# Interface mutations in a minibinder against a Brevibacillus DUF2642 protein

A helical leucine marks the binding site on the target, a DUF2642 domain-containing protein from Brevibacillus. Side chains from three strands of the starting design, an 85-residue minibinder, converge on it.

Target sequence: MASISPNSHIPLPGTPLYQLLSQGIGSAIEVRTIGGEIKGKLTGVTTGVISLQTEDASILHIVFQTVISFSFVK

Starting binder: SLALRRLRARAAGITNRNFRATATLEREGGFLVFEVALTRPGDPPSRPVFQKVVLVPVDDPDGDEIVEREMADFLALMRRIRDAN

Predicted structure:
Amino acid sequence: MASISPNSHIPLPGTPLYQLLSQGIGSAIEVRTIGGEIKGKLTGVTTGVISLQTEDASILHIVFQTVISFSFVK
Amino acid sequence: SLALRRLRARAAGITNRNFRATATLEREGGFLVFEVALTRPGDPPSRPVFQKVVLVPVDDPDGDEIVEREMADFLALMRRIRDAN
């Protein structure tokens, strides 16, 4: 079967992108989405969703398809 | 393609003596993953002082512009870090 996925904005377990995100759990992260930037601590990575704890202690779940970029700052 | 070759050449040229800089562009599924990172000497490579990942859909007509802008921002950041030392 062809390896081209028509719309794969989802980091799959076992890929370099998923590994990079998983290694960042516990780190401060800035996420740029189609709706703006979100800052927090990366607390979880699942297929299609990342989870952040913001400074007000809220947990945000971000659908990865909305993510344009992300950065780890330390 | 020519855009990818230009990006790789710029990435290879950004490492300097005071910081290790890396920039990569790799395809994962339906998108290109553009990553830039700076690591201090003496720090492990797993703990960069700055790391950013940009996700570019492979069929995005603005994809080259997005990568060019992000590379320019990274070079500007690198210049500021150098000037602060």
């Amino acid at each position: 079967m062809a390896s081209i996925s028509p719309n794969s904005h989802i980091p799959l377990p076992g890929t370099p992108l998923y590994q990079l995100l998983s290694q960042g759990i516990g780190s401060a992260i800035e996420v740029r989405t189609i709706g703006g930037e979100i800052k927090g601590k990366l607390t979880g990575v699942t297929t299609g969703v990342i989870s952040l704890q913001t400074e007000d202690a809220s947990i945000l779940h971000i659908v990865f398809q909305t993510v344009i970029s992300f950065s780890f700052v330390k | 393609s020519l855009a990818l070759r230009r990006l790789r050449a710029r990435a290879a040229g950004i490492t300097n003596r005071n910081f290790r800089a890396t920039a990569t562009l790799e395809r994962e599924g339906g998108f290109l993953v553009f990553e830039v990172a700076l690591t201090r000497p003496g720090d492990p490579p797993s703990r960069p002082v700055f790391q950013k990942v940009v996700l570019v859909p492979v069929d995005d007509p603005d994809g080259d512009e997005i990568v060019e802008r992000e590379m320019a921002d990274f070079l500007a950041l690198m210049r500021r870090i150098r000037d602060a030392n």

This leucine, Leu17, forms a nonpolar patch with the target's Pro16 and Leu20. Alongside it, the binder's third strand pairs with the target backbone from Ile68 to Lys74. All structures and binding effects here are computed, and none of the binders has been made or assayed.

## Alanine in place of Val53, arginine in place of Pro57

Both mutations lie on the binder's third strand, where Val53 rests against the target's Leu20 and Phe70, and Pro57 grazes its His9. The variant is predicted to be a worse binder than the starting design. No reliable pose emerges. Alanine may leave a hydrophobic gap, but its effect cannot be separated from arginine's.

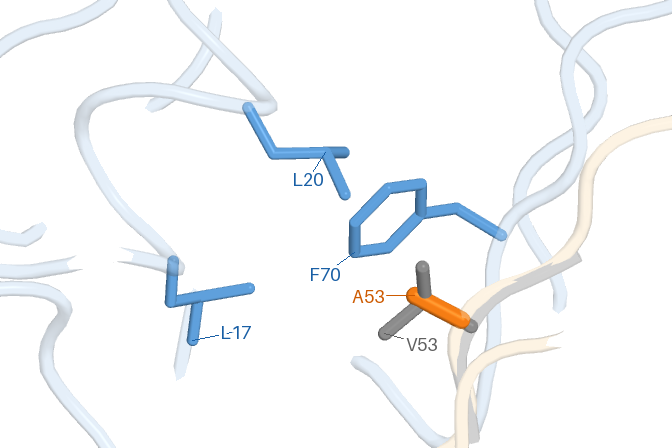
Alanine (orange) in place of Val53 (gray), laid onto the earlier design's pose, with target Leu17, Leu20 and Phe70 in blue. Each close-up shows one of several predicted models, with close polar atoms joined by dashes; a bond that most other predictions lack is treated as absent in the text.

## Aspartate in place of Glu28, threonine in place of Lys52

Glu28, on the binder's first strand, touches the target's Pro16 and Leu17 and hydrogen-bonds to the Leu17 backbone. Lys52, on its third, lies against target Ser71, near the like charge of Arg32. With both mutations in place, the binder is expected to underperform the running best.

Asp28 keeps the backbone bond and adds one to target Thr15, but loses the packing, while Thr52 only brushes the target strand. The shorter side chains may give up more than is recovered by new contacts from the binder's second helix to target Ile68 and Ser71.

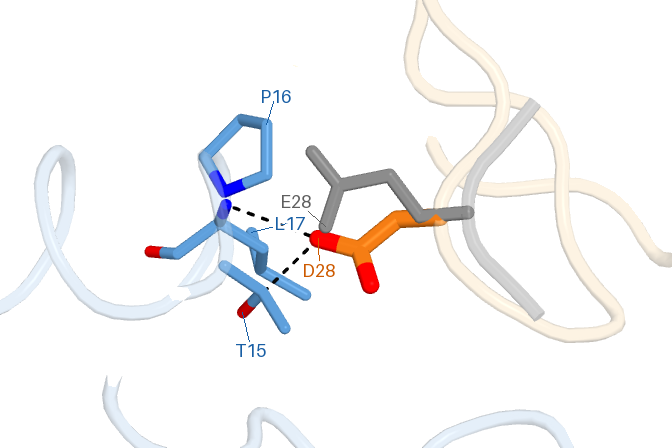
Aspartate in place of Glu28, with target Thr15, Pro16 and Leu17.

## Isoleucine in place of Phe50, glutamine in place of Val54

On the binder's pairing strand, Phe50 skims the target's Ser71 and Phe72, and Val54 sits against its Ser69. The prediction flags this pair as far looser than the running best. The binding geometry is uncertain, though losing valine, whose branched shape favors strands, could unsettle the pairing.

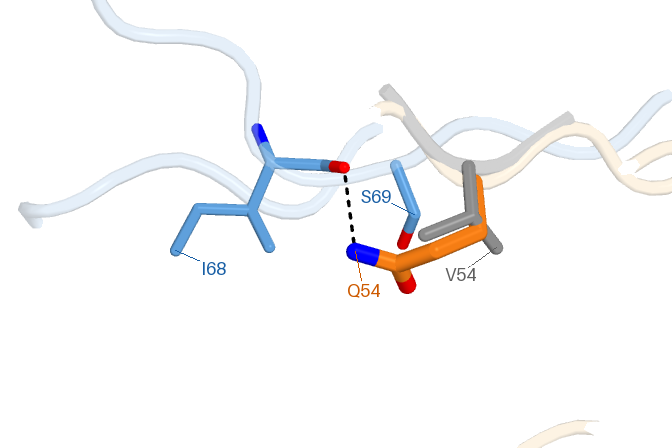
Glutamine in place of Val54, with target Ile68 and Ser69.

## Lysine in place of Glu28

This mutation reverses the charge of the binder side chain that bonds to the backbone of target Leu17. The computed result is a much worse binder, with no dependable pose. Lysine cannot accept a hydrogen bond from a backbone amide as a carboxylate can, which plausibly removes an anchor.

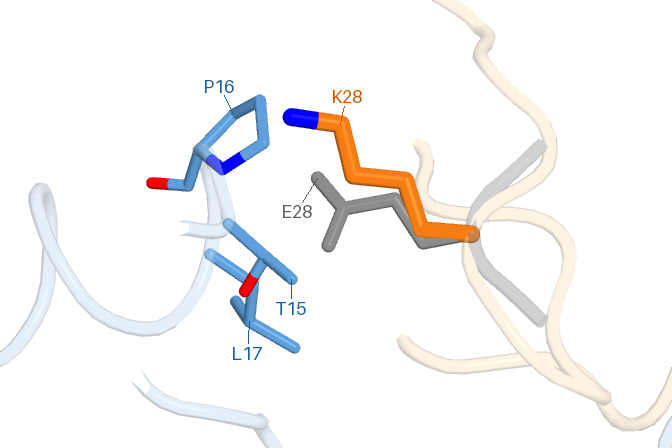
Lysine in place of Glu28, laid onto the earlier pose, with target Thr15, Pro16 and Leu17.

## Leucine in place of Lys52

The binder's Lys52 contacts target Ser71 and brings a positive charge close to target Arg32. Swap in leucine and the binder ends up far weaker in the prediction. It cannot be placed with confidence, so contacts offer no explanation, but removing the apparent repulsion is evidently not enough to help.

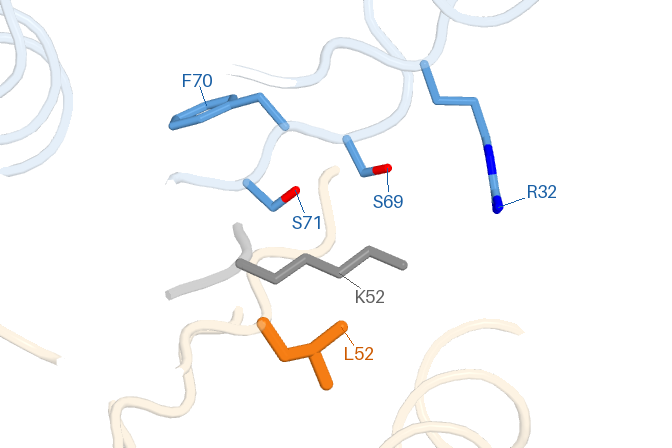
Leucine in place of Lys52, laid onto the earlier pose, with target Arg32, Ser69, Phe70 and Ser71.

## Valine in place of Lys52, isoleucine in place of Leu55

Along the binder's third strand, Lys52 meets target Ser71, while Leu55 nestles among target Leu17, Phe64 and Val67. Here the two mutations sharply lower predicted binding, and the pose is unresolved. Both new residues favor strands, which suggests that side-chain fit matters more than strand preference alone.

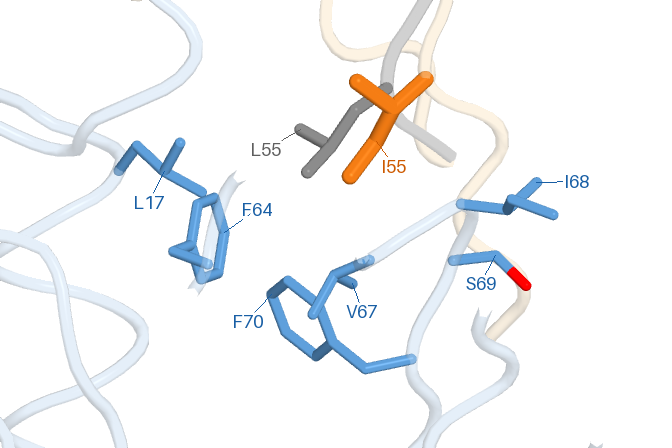
Isoleucine in place of Leu55, laid onto the earlier pose, with target Leu17, Phe64 and Val67 through Phe70.

## Glutamine in place of Pro48

Pro48, in a binder loop, makes only glancing contact with target Lys74. The mutation is computed to be a roughly neutral change. Glutamine touches that lysine just as lightly, probably adding little, and the starting design remains the running best.

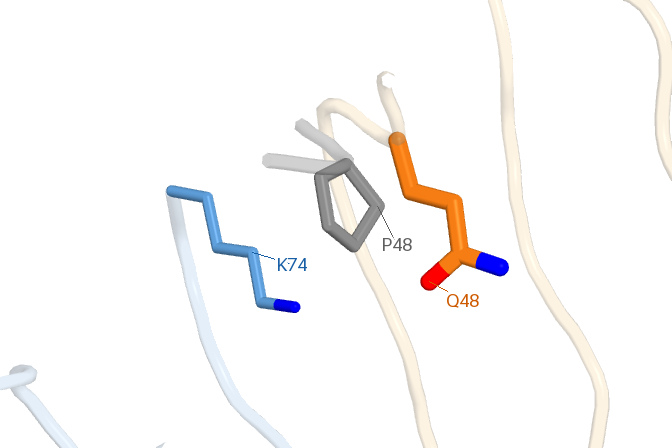
Glutamine in place of Pro48, with target Lys74.

## Phenylalanine in place of Arg27, glutamine in place of Val54

Arg27, on the binder's first strand, has no lasting target contact, whereas Val54 meets target Ser69. With these mutations, the modelled binder falls short of the running best and has no trustworthy pose. Gln54 now appears in two losing variants, which casts suspicion on it, although neither isolates it.

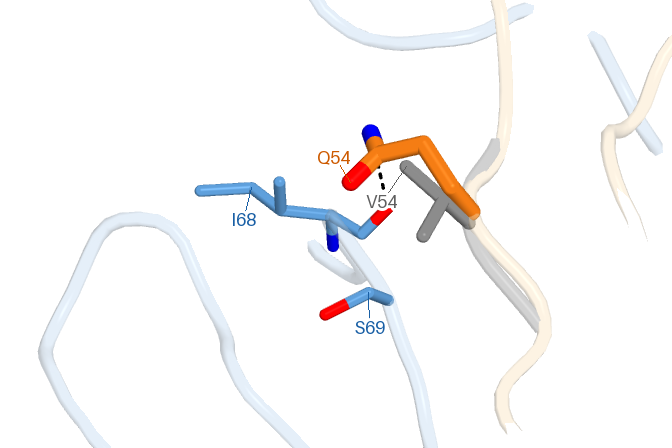
Glutamine in place of Val54, with target Ile68 and Ser69.

## Aspartate in place of Glu28, glycine in place of Leu55

The binder's Glu28 and Leu55 both press on target Leu17, and Leu55 also reaches target Phe64 and Val67. This combination registers as much looser than the running best in the prediction. No clear pose is found. Glycine removes a hydrophobic side chain and makes the strand more flexible, a likely cost to which aspartate may add.

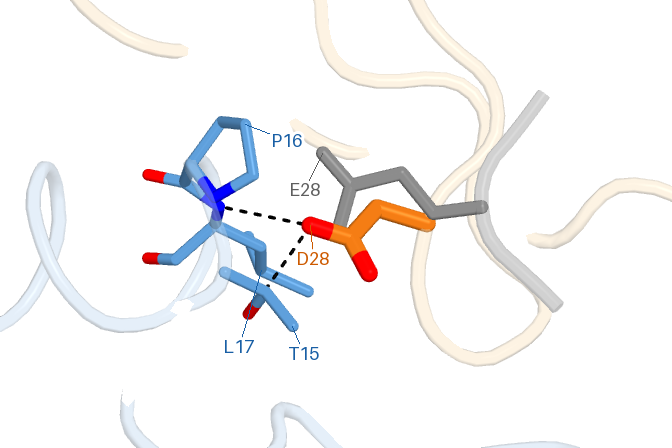
Aspartate in place of Glu28, with target Thr15, Pro16 and Leu17.

## Leucine in place of Val53

The binder's Val53 touches target Leu20 and Phe70 while pairing with the Phe70 backbone. Leucine makes for a far worse predicted binder, without a settled pose. Taken with the alanine-containing variant, this suggests a space fitted to valine's size and branching.

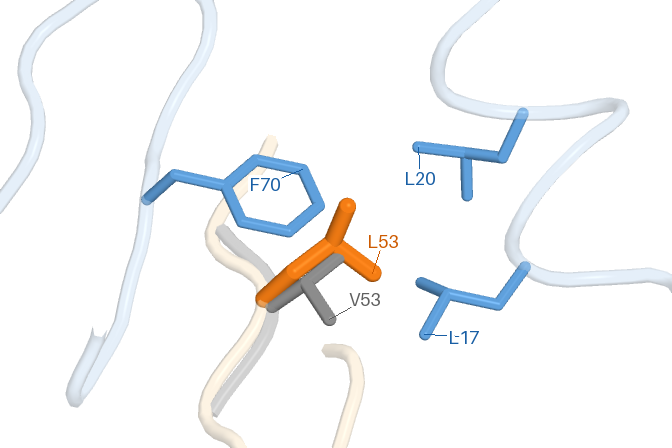
Leucine in place of Val53, laid onto the earlier pose, with target Leu17, Leu20 and Phe70.

## Arginine in place of Phe31

Phe31, on the binder's second strand, lies against target Ser8, His9 and Leu17. Swap in arginine and the design is expected to bind much like the running best. Arg31 retains the His9 contact and hydrogen-bonds to the backbone of target Val67, perhaps offsetting lost packing, including that of binder Glu28 on target Pro16. The mutation is not kept.

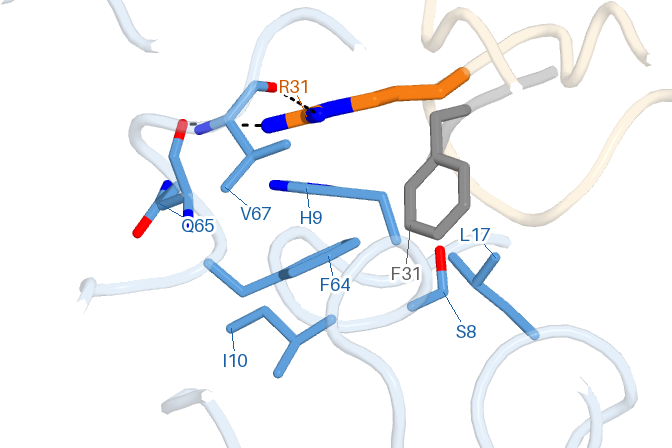
Arginine in place of Phe31, with target residues including Ser8, His9, Leu17 and Val67.

## Leucine in place of Met78

Met78 sits in the binder's second helix, without persistent target contact. Here leucine keeps predicted binding steady. It likewise stays off the target, presumably explaining the indifference, and is not carried forward.

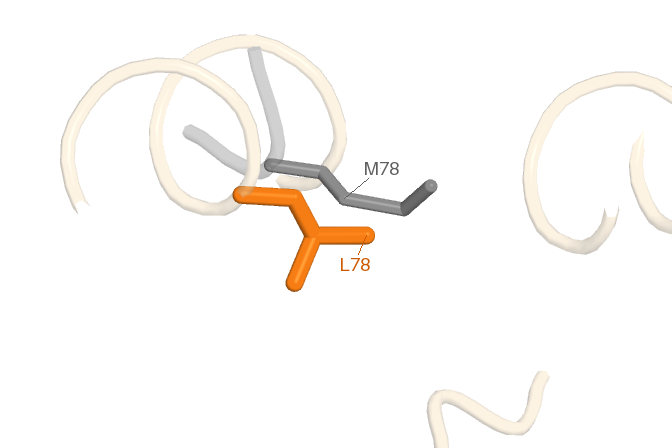
Leucine in place of Met78, with no target residue near enough to draw.

## Leucine in place of Phe31, aspartate in place of Arg47

The binder's Phe31 covers target Ser8, His9 and Leu17, while its loop residue Arg47 has no regular partner on the target. The pair is predicted to give a better binder and becomes the running best.

Leu31 still touches Ser8 and His9, and Asp47 forms a salt bridge with target Lys74. Turning a positive charge negative near that lysine is an appealing explanation, though leucine may also contribute.

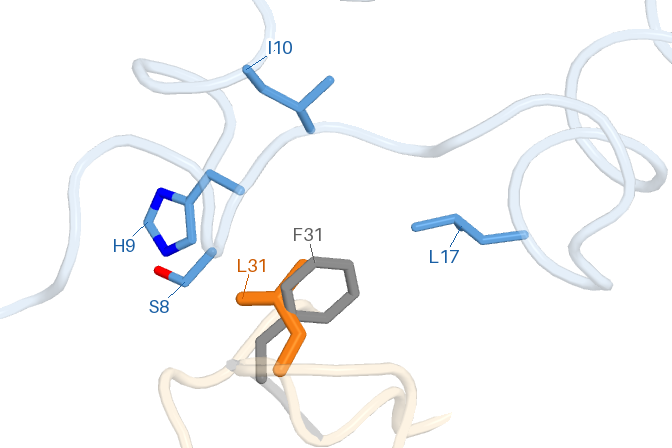
Leucine in place of Phe31, with target Ser8, His9, Ile10 and Leu17.

## Alanine in place of Gly63

Gly63, in the binder's second helix, does not consistently touch the target. With alanine there, the binder is computed to match the running best. Alanine generally suits helices, but it gains no contact, and binder Leu31 slips off target Ser8. Glycine is retained.

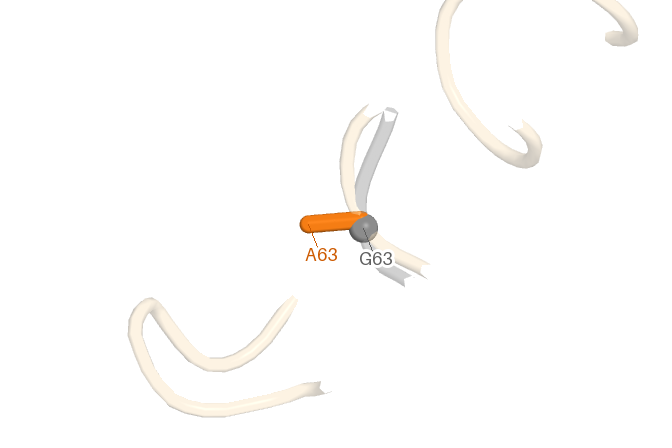
Alanine in place of Gly63, with no target residue near enough to draw.

## Glutamate in place of both Leu31 and Asp47

In the running best, Leu31 contacts target Ser8 and His9, and Asp47 pairs with target Lys74. The prediction marks the double mutation as far looser.

Glu31 touches only His9, and Glu47 loses the salt bridge despite keeping the charge. The binder's Glu28, Leu55 and Pro57 also lose their packing against target Pro16, Leu17 and His9, respectively. The bridge may depend on side-chain length, and position 31, which accepts phenylalanine, leucine and arginine, may be a poor home for an acid.

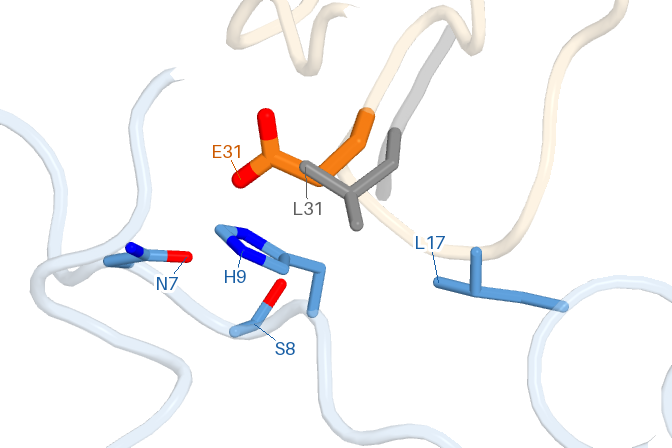
Glutamate in place of Leu31, with target Asn7, Ser8, His9 and Leu17.

## Phenylalanine in place of Glu26

Glu26 lies on the binder's first strand and makes no stable contact with the target. The modelled outcome is a far better binder, and the mutation is carried forward.

Phe26 lies across the target's Pro16, Leu17 and Leu20, and burying this nonpolar patch probably drives the gain. Nearby, binder Glu28 trades target Pro16 for Thr15 and His9, hydrogen-bonding to the latter. Binder Leu31 leaves target Ser8, and binder Gln51 leaves target Leu20.

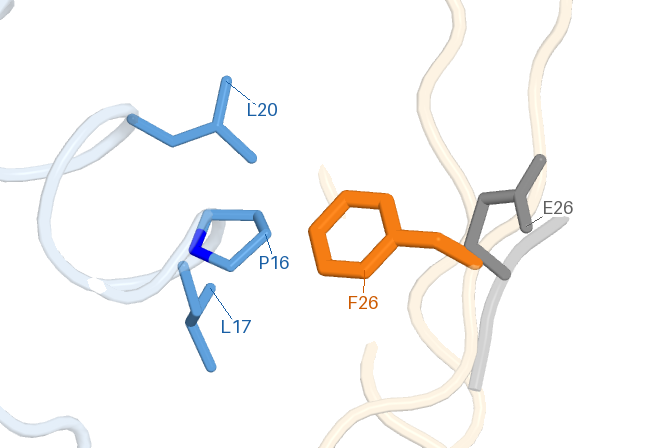
Phenylalanine in place of Glu26, with target Pro16, Leu17 and Leu20.

## Glutamate in place of Val49, alanine in place of Phe50

On the binder's third strand, Val49 shares a backbone hydrogen bond with target Lys74, and Phe50 now leans on target Val73. Swap in both mutations and the result is a stronger predicted binder, which becomes the running best.

Glu49 preserves the backbone bond and adds a salt bridge to Lys74. Ala50 scarcely reaches target Phe72 and Val73, while the binder's own Phe74 gains contact with Val73. The charge pairing, the repacking or both could be responsible.

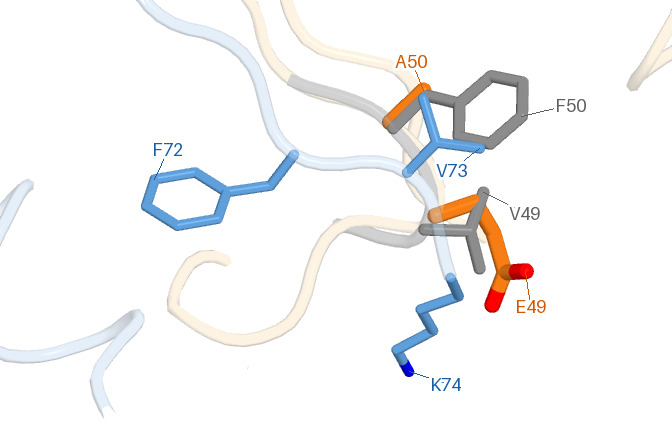
Glutamate in place of Val49 and alanine in place of Phe50, with target Phe72, Val73 and Lys74.

## Phe26, Leu31, Asp47, Glu49 and Ala50 together

The best design overall carries these five mutations and is predicted to bind far better than the start, with a confidently modelled interface.

Final binder: SLALRRLRARAAGITNRNFRATATLFREGGLLVFEVALTRPGDPPSDPEAQKVVLVPVDDPDGDEIVEREMADFLALMRRIRDAN

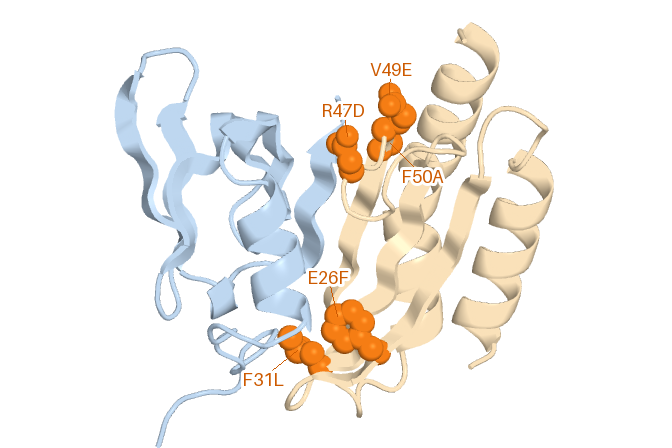
The final complex, with the target pale blue, the binder pale orange and side chains that differ from the start as orange spheres.

The predictions favor a binder whose strand pairs, through positions 49, 51, 53 and 55, with the backbone of target Lys74, Phe72, Phe70 and Ile68. Along that strand they prefer valine at 53 and lysine at 52, despite the nearby target Arg32, which forms a salt bridge with binder Glu70. Valine at 54 and leucine at 55 also seem worth keeping, on the evidence of paired mutations.

Against the target's helical patch, the favored binder places an aromatic ring at 26 and a glutamate at 28 that hydrogen-bonds to target His9, Thr15 and the Leu17 backbone. Position 31 is more permissive, with leucine serving beside target His9. Around target Lys74, the preferred combination is aspartate at 47, glutamate at 49 and a small residue at 50.

The predictions argue most directly against lysine at 28 and leucine at 52 or 53. Less certainly, they discourage shortening the side chain at 28, 52, 53 or 55, placing glutamine at 54, or putting glutamate at both 31 and 47.